The target is a bacterial lyase, possibly just one domain of it.

Target sequence: MIEPLTPGQGARRVWADSQGAVWVSEWNSGHVSRYQPDTGTWTSWELPGDDPSTYAVYVDDTDTVWLSDFTANALVRFDPTTETFAEFRLPHQPGDVRQILGRSREVWGAESSADHLVLIRPTG

Starting binder sequence: GRIIIRIDGLEIIEEPVTEELLKELSEEDFKKYLEFKEFLEKLSKSGISFEELQQKINDYFFSLPESSSNKLINVMFLLAMKVLEEYEQ

Modelled complex:
């Protein structure tokens, strides 16, 4: 039996990608982790910045990963193919996005501490 | 009010939740927002997909608590984004 890197100790959300891999936001470690059932492999990446605290995770239809980071007060985009992060700071602080959902080219978050919604989408 | 920031070909929009934050819940979080509005009206009449109704609305927000509230996760994420925007038509 393979134990996930941080099962149940810091996991806040999980989301499957189009390949069946499972992505986990690890609140305590500030990492996003991926489990690949095919190989039983875990891989892990620390979010950028100082002392990240990631809560939500969502994988969009291009297998791009979206996270929230309470410390950075941001939504964070992670591209697993290039292993690169981008941060999108929320106007309200603290936003504290506890859930992310999405649909065609839109990523939505519930800024739970601000009683606001945030939406990221292409201009125009 | 609504805030819009445009950067790098994207726009970031913030706006208040609303449905007047279901009169700021309780009565046991408005009976867990009518049991997540009867689990999204029985998984939107269960013809499923739209990515398995957004992974069963993210496994019902990953089986709540974590001591839920924040106005019952902002009225269950504004009724799961108005049922994933009318289930993508």
């Amino acid at each position: 039996m393979i134990e996930p890197l941080t099962p149940g100790q810091g996991a806040r959300r999980v989301w499957a990608d189009s390949q069946g891999a499972v992505w986990v936001s690890e609140w305590n470690s500030g990492h996003v982790s991926r489990y690949q059932p095919d190989t039983g492999t875990w891989t892990s990446w620390e979010l950028p910045g100082d002392d990240p605290s990631t809560y939500a995770v969502y994988v969009d239809d291009t297998d791009t990963v979206w996270l929230s980071d309470f410390t950075a007060n941001a939504l964070v985009r992670f591209d697993p193919t290039t292993e690169t992060f981008a941060e999108f700071r929320l106007p309200h602080q603290p936003g504290d996005v506890r859930q992310i959902l999405g649909r065609s080219r839109e990523v939505w978050g519930a800024e739970s501490s601000a009683d606001h919604l945030v939406l990221i989408r292409p201009t125009g | 009010g609504r805030i819009i920031i445009r950067i790098d070909g994207l726009e970031i929009i913030e706006e208040p939740v609303t449905e007047e934050l279901l009169k700021e819940l309780s009565e046991e979080d408005f009976k867990k927002y009518l049991e997540f509005k009867e689990f999204l009206e029985k998984l939107s009449k269960s013809g499923i997909s739209f990515e398995e109704l957004q992974q069963k609305i993210n496994d019902y927000f990953f089986s709540l608590p974590e001591s839920s509230s924040n106005k019952l996760i902002n009225v269950m994420f504004l009724l799961a984004m108005k049922v994933l925007e009318e289930y993508e038509q």

All structures and binding effects here are computed rather than measured, and they could be mistaken.

The binder's L10, on strand 2, packs against target F88 and I120, while its loop residue E66 forms a salt bridge with target R12. How does L10V+E66D affect recognition of the target?

Result: Predicted recognition looks essentially the same. V10 keeps the packing and D66 keeps the salt bridge, so shorter side chains seem adequate. Only improvements are carried forward, and the starting binder remains the current lead.

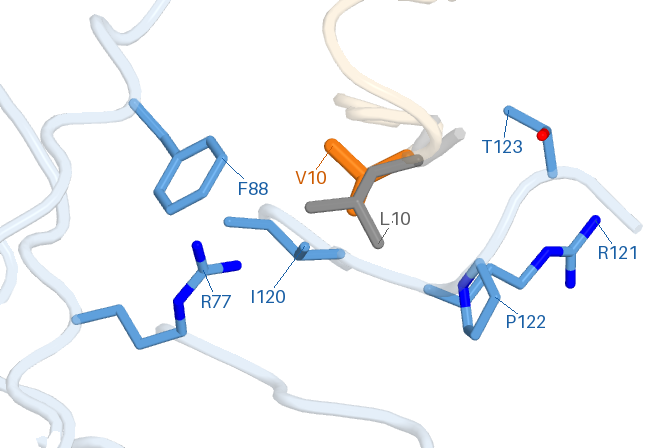
L10V near target F88 and I120, with the old side chain gray, the new one orange and target residues blue. In every panel, a dashed line is a polar contact in that particular model; the text goes by what most predictions agree on, which may be fewer bonds.

The binder's G9, in the loop before strand 2, hydrogen-bonds through its backbone to target T123. Following G9K, how does binding compare with the current lead?

Result: It is predicted to be far worse, with no reliable binding position found. Glycine allows backbone angles that other residues resist, and this turn may need them.

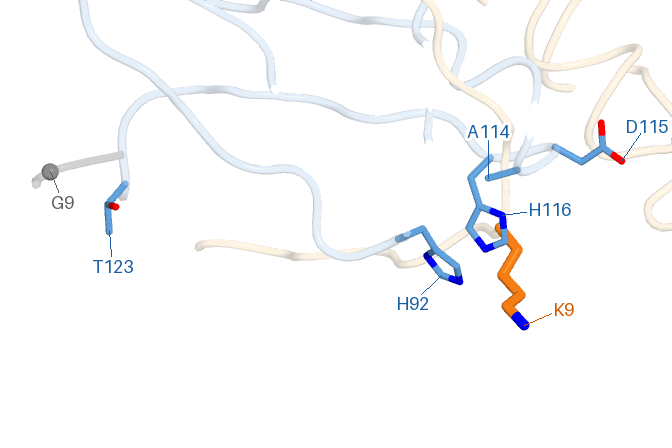
G9K laid onto the earlier design's pose, with target H92, D115, H116 and T123.

On binder helix 3, Q55 rests on target W15 and hydrogen-bonds to the backbone of target A16. Does Q55L damage the interface?

Result: No, predicted binding holds, and the lead is unchanged. Leucine still covers W15, which suggests the lost hydrogen bond is dispensable.

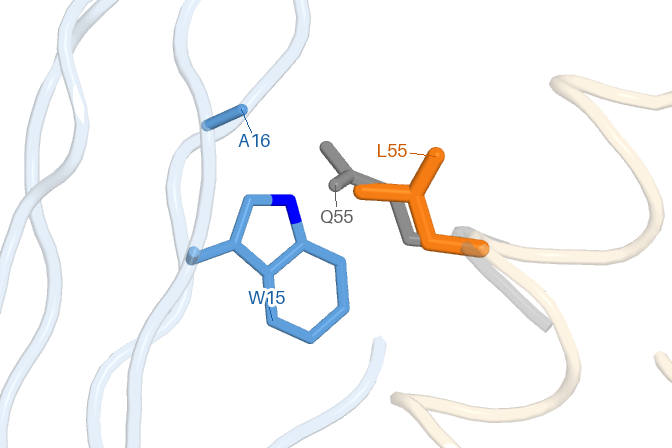
Q55L beside target W15 and A16.

The binder's E11, on strand 2, forms a salt bridge with target R121, and its M81, on helix 4, packs against target L101 and W108. If we swap in E11F+M81R, does the binder hold on any differently?

Result: Yes, it is predicted to lose hold, and its pose shifts. F11 keeps the backbone pairing with R121 but not the salt bridge, while R81 trades its hydrophobic partners for target A110. Either loss could be responsible.

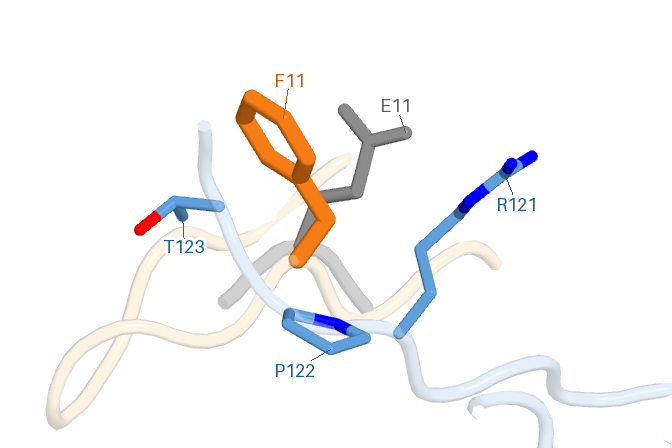
E11F with target R121, P122 and T123.

On binder strand 2, I12 packs against target F88 and I120. On helix 3, binder N58 touches target W15 and hydrogen-bonds to V14 and Q99. So if I introduce I12W+N58F, does binding go down?

Result: Yes, predicted binding drops steeply, and the binder finds no convincing placement. Either large ring could crowd the interface, and phenylalanine cannot replace asparagine's side-chain hydrogen bonds.

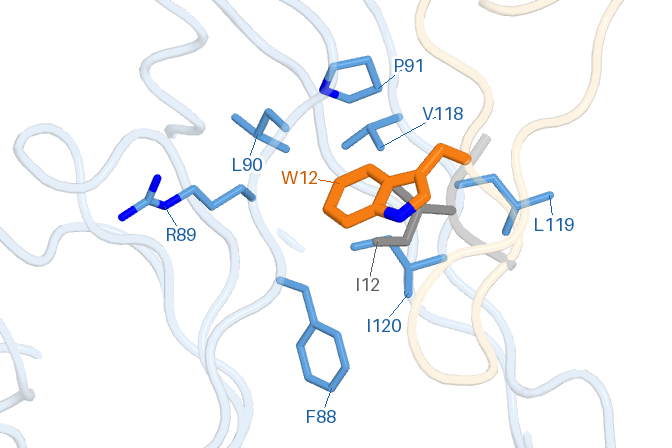
I12W among target F88, P91, V118 and I120.

Just past strand 2, the binder's V17 lies against target D115, H116 and L117. Given that binder E11 bridges to target R121, what does E11A+V17Y do to recognition?

Result: Predicted recognition suffers. Y17 keeps valine's contacts, but A11 retains only the backbone bond to R121. Both substitutions at E11 remove the salt bridge, which suggests it matters, though neither is tested alone.

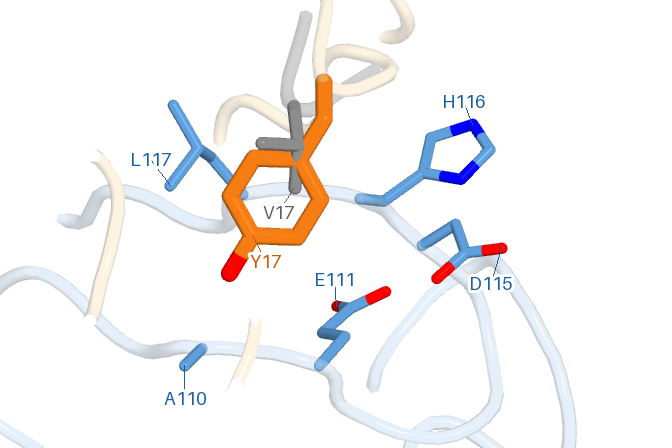
V17Y against target D115, H116 and L117.

On helix 4, the binder's N70 hydrogen-bonds to target R98 and S112. Following N70I, how does the binder compare with the current lead?

Result: It is predicted to bind better and becomes the current lead. The pose shifts: I70 packs on target W108, and binder Q54 gains hydrogen bonds to target V14 and Q99. A nonpolar side chain suits the tryptophan's broad face, though the rearrangement may supply part of the gain.

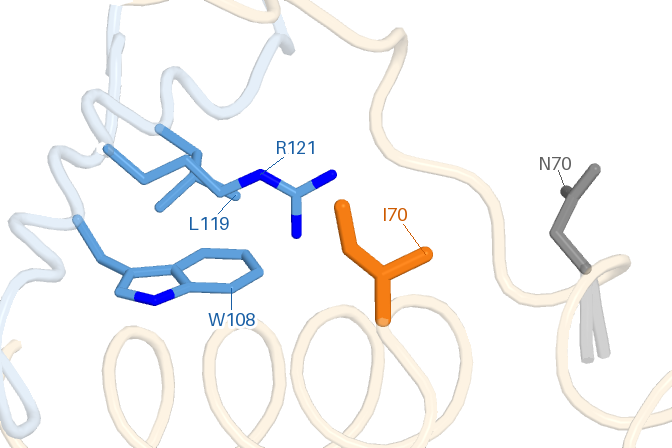
N70I with target W108, L119 and R121, the old binder laid onto the new pose.

The binder's F62, on helix 3, now lies against target D61, G102, R103 and S104. Does F62D damage the interface?

Result: Yes, predicted binding suffers badly. D62 only grazes R103 and S104. It gives up the packing and brings a negative charge toward the target's D61, which probably repels it.

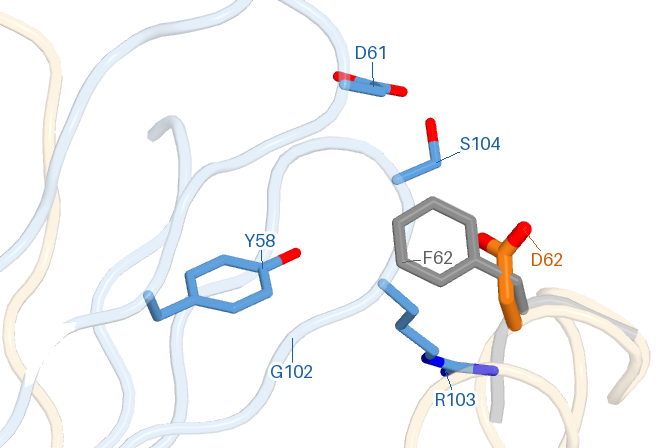
F62D with target D61, G102, R103 and S104.

On helix 4, the binder's M81 now packs against target Q99, L101 and A110. If we swap in M81L, does the hold change?

Result: Not really; the prediction is much as before, so methionine stays. L81 loses L101 but keeps Q99 and A110. Another nonpolar side chain of similar size seems sufficient.

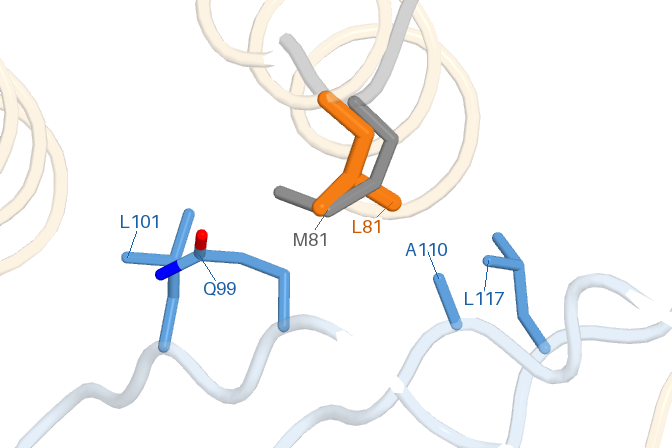
M81L among target Q99, L101 and A110.

The binder's F62 covers the target's D61 and G102 to S104, while binder E66 just brushes target R103. So if I introduce F62Y+E66Y, does binding go down?

Result: No, it is predicted to hold steady, and neither substitution is kept. Y62 preserves the packing and adds hydrogen bonds to target Y58 and D61, while Y66 stays peripheral. The new bonds may merely replace bonds to water.

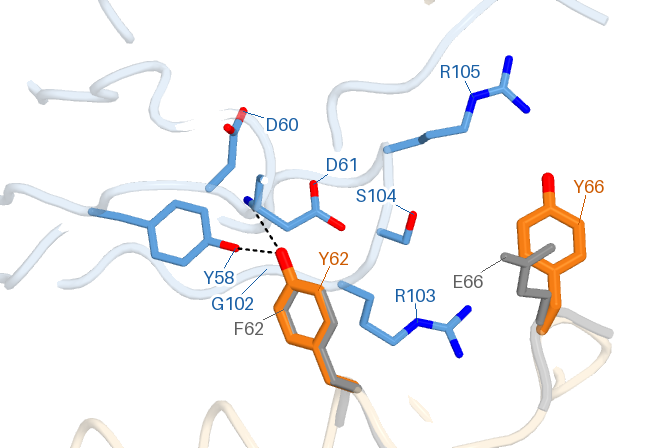
F62Y+E66Y near target Y58, D61, R103 and S104.

On helix 4, the binder's I73 packs against target R103 and W108, with binder E66 at the fringe of R103. How does E66D+I73L affect recognition?

Result: Predicted recognition improves, and both substitutions join N70I in the current lead. D66 makes a backbone hydrogen bond to R103, and L73 keeps isoleucine's partners. The loop may sit better, or leucine may favor the helix. E66D's earlier appearance, in another pose and pairing, cannot settle the credit.

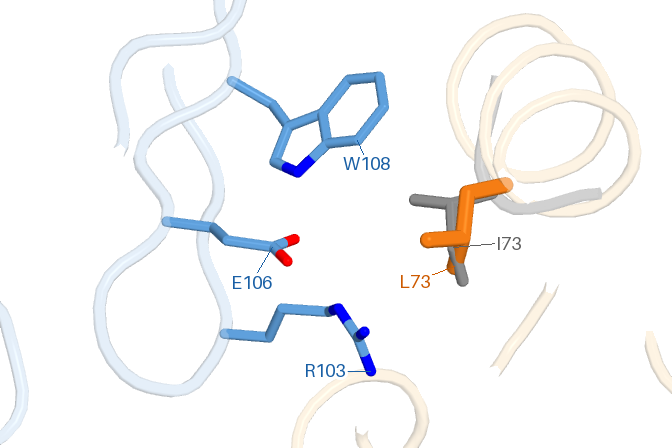
I73L beside target R103, E106 and W108.

The binder's E14, on strand 2, packs against target P91, H92, E111 and H116 and hydrogen-bonds to the H92 backbone. Its loop residue L64 grazes target R103. Following E14L+L64I, how does binding compare with the current lead?

Result: It is predicted to be far worse. L14 still touches P91 and H92 but loses the hydrogen bond, and I64 makes no lasting contact. That bond may outweigh glutamate's repulsion from E111, or isoleucine may disturb the loop.

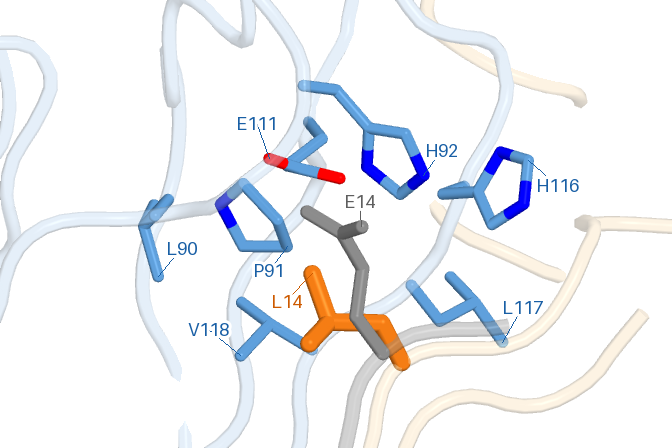
E14L among target P91, H92, E111 and V118.

The binder's N58 now touches target W15 and hydrogen-bonds to the backbone of target G102, while binder L73 packs on target R103 and W108. Does N58D+L73Q damage the interface?

Result: Yes, predicted binding suffers heavily, and the pose shifts. D58 gains a salt bridge with target R13 but loses G102, and Q73 leaves its packing partners to hydrogen-bond with target Q99. The new polar contacts apparently cannot repay those losses.

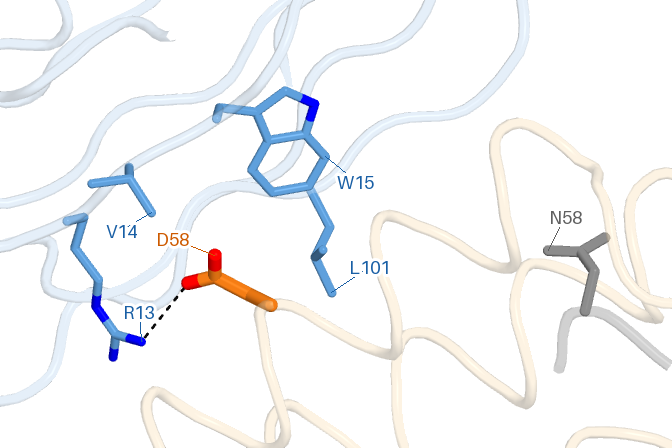
N58D with target R13, V14 and W15, the old binder laid onto the new pose.

On strand 1, the binder's I5 packs against target P91, and binder L64 lies at the edge of target R103. If we swap in I5R+L64R, does the binder hold on differently?

Result: Yes, its predicted hold weakens. R5 keeps P91 and hydrogen-bonds to the backbone of target R89. R64 makes no stable contact, and binder P65 loses its backbone bond to R103. Added positive charge near target arginines may be unwelcome at either position.

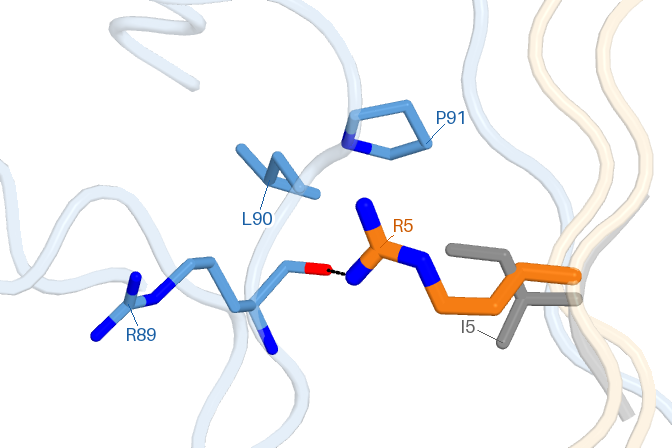
I5R beside target R89, L90 and P91.

The binder's F62 still lies across target D61 and G102 to S104. So if I introduce F62N, does binding go down?

Result: No, predicted binding holds steady, and the lead keeps phenylalanine. N62 touches R103 and hydrogen-bonds to the S104 backbone, while binder D66 gains a salt bridge with R103. A ring thus seems optional, pointing to charge as aspartate's likely problem here.

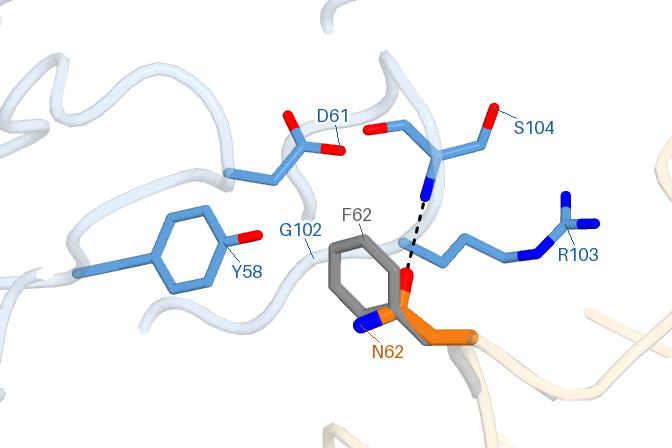
F62N with target D61, G102, R103 and S104.

On helix 3, the binder's Q54 packs on target W15 and hydrogen-bonds to V14 and Q99, while binder F62 covers the loop around target S104. What does Q54R+F62N do to recognition?

Result: Predicted recognition suffers greatly, and the pose shifts. R54 keeps W15 but loses the hydrogen bonds, and N62 loses steady contact. Since F62N alone is tolerated, the longer, charged arginine is the likely cause.

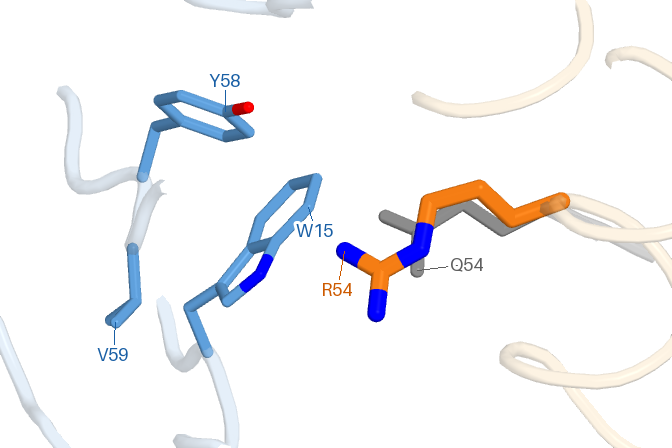
Q54R with target W15, Y58 and V59, the old binder laid onto the new pose.

At the end of helix 4, the binder's E88 forms a salt bridge with target R13. Following E88D, how does binding compare with the current lead?

Result: It is predicted to be comparable, so glutamate stays. D88 keeps the salt bridge, suggesting that either acid can reach the flexible arginine.

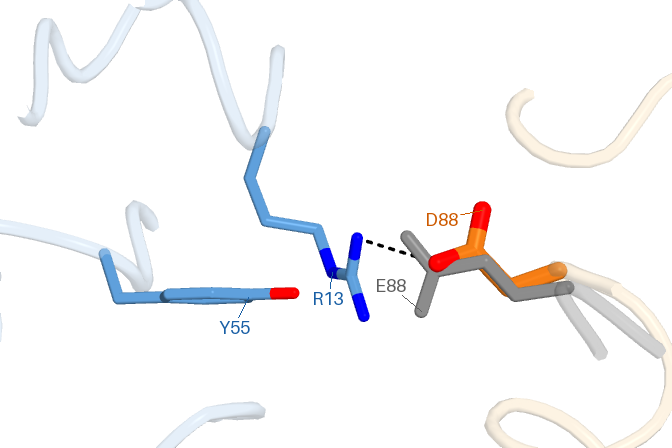
E88D near target R13 and Y55.

On helix 4, the binder's L73 packs against target R103 and W108, while its L78 only skims target L117. Does L73F+L78A damage the interface?

Result: Yes, predicted binding suffers. Both new residues keep the same partners, so the contacts do not explain the decline. The ring may fit poorly, or alanine may weaken the binder's own packing.

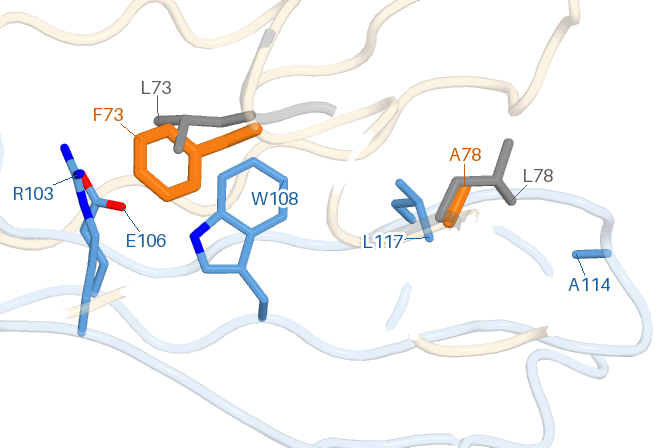
L73F+L78A with target R103, W108 and L117.

The binder's G9 bonds through its backbone to target T123, and its Q54 hydrogen-bonds to target V14 and Q99. If we swap in G9I+Q54L, does the hold change?

Result: Yes, it is predicted to weaken sharply. I9 loses T123, and binder I3 and I5 come away from target P91. L54 packs on target W15, Q99 and L101 without glutamine's hydrogen bonds. Both substitutions echo earlier losses, so either could be responsible.

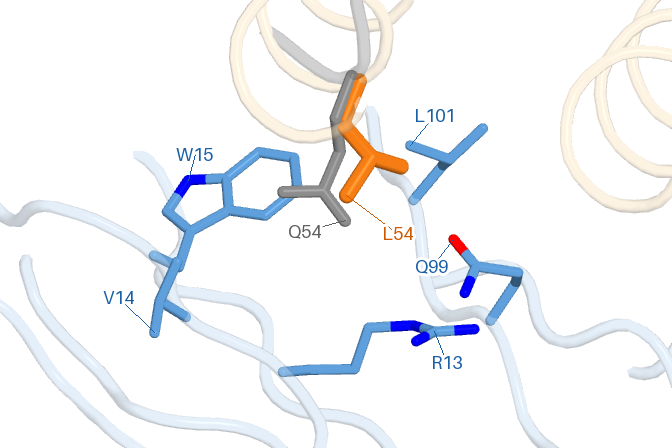
Q54L among target V14, W15, Q99 and L101.

The best design overall carries E66D+N70I+I73L and is predicted to bind far better than the starting binder, with a confidently modelled interface.

Final binder sequence: GRIIIRIDGLEIIEEPVTEELLKELSEEDFKKYLEFKEFLEKLSKSGISFEELQQKINDYFFSLPDSSSIKLLNVMFLLAMKVLEEYEQ

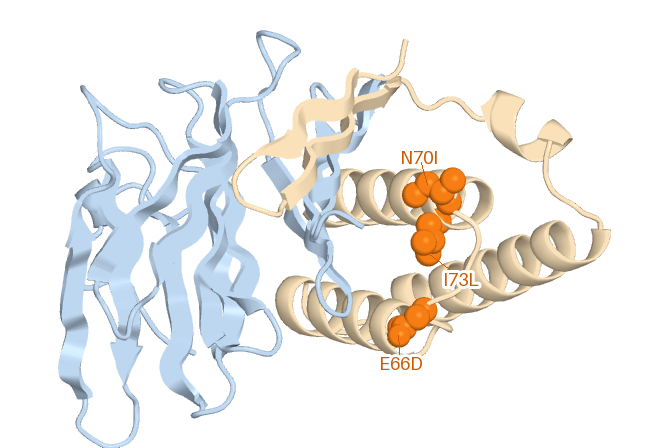
The final complex, with the target pale blue, the binder pale orange and side chains that differ from the start as orange spheres.

The predictions favor a binder whose strand 2 pairs with the target's backbone from L117 to R121, preceded by glycine at binder position 9. Along that strand they favor aliphatic side chains at 10 and 12 against target F88 and I120, and glutamates at 11 and 14 for target R121 and H92, though the evidence for these comes from paired substitutions.

On binder helix 4, they favor medium-sized nonpolar residues: isoleucine at 70 and leucine at 73 against target W108, and methionine or leucine at 81. Either acid serves at 88, opposite target R13. On helix 3, they favor the neutral amides Q54 and N58, which combine packing on target W15 with hydrogen bonds. Binder position 62 accepts phenylalanine, tyrosine or asparagine, and the best design has aspartate at 66, beside target R103.

The predictions argue against replacing the binder's G9, putting aspartate at 62 or arginine at 54, and, less certainly, adding bulk at 12 or 58 or trading the nonpolar packing of helix 4 for polar or charged side chains.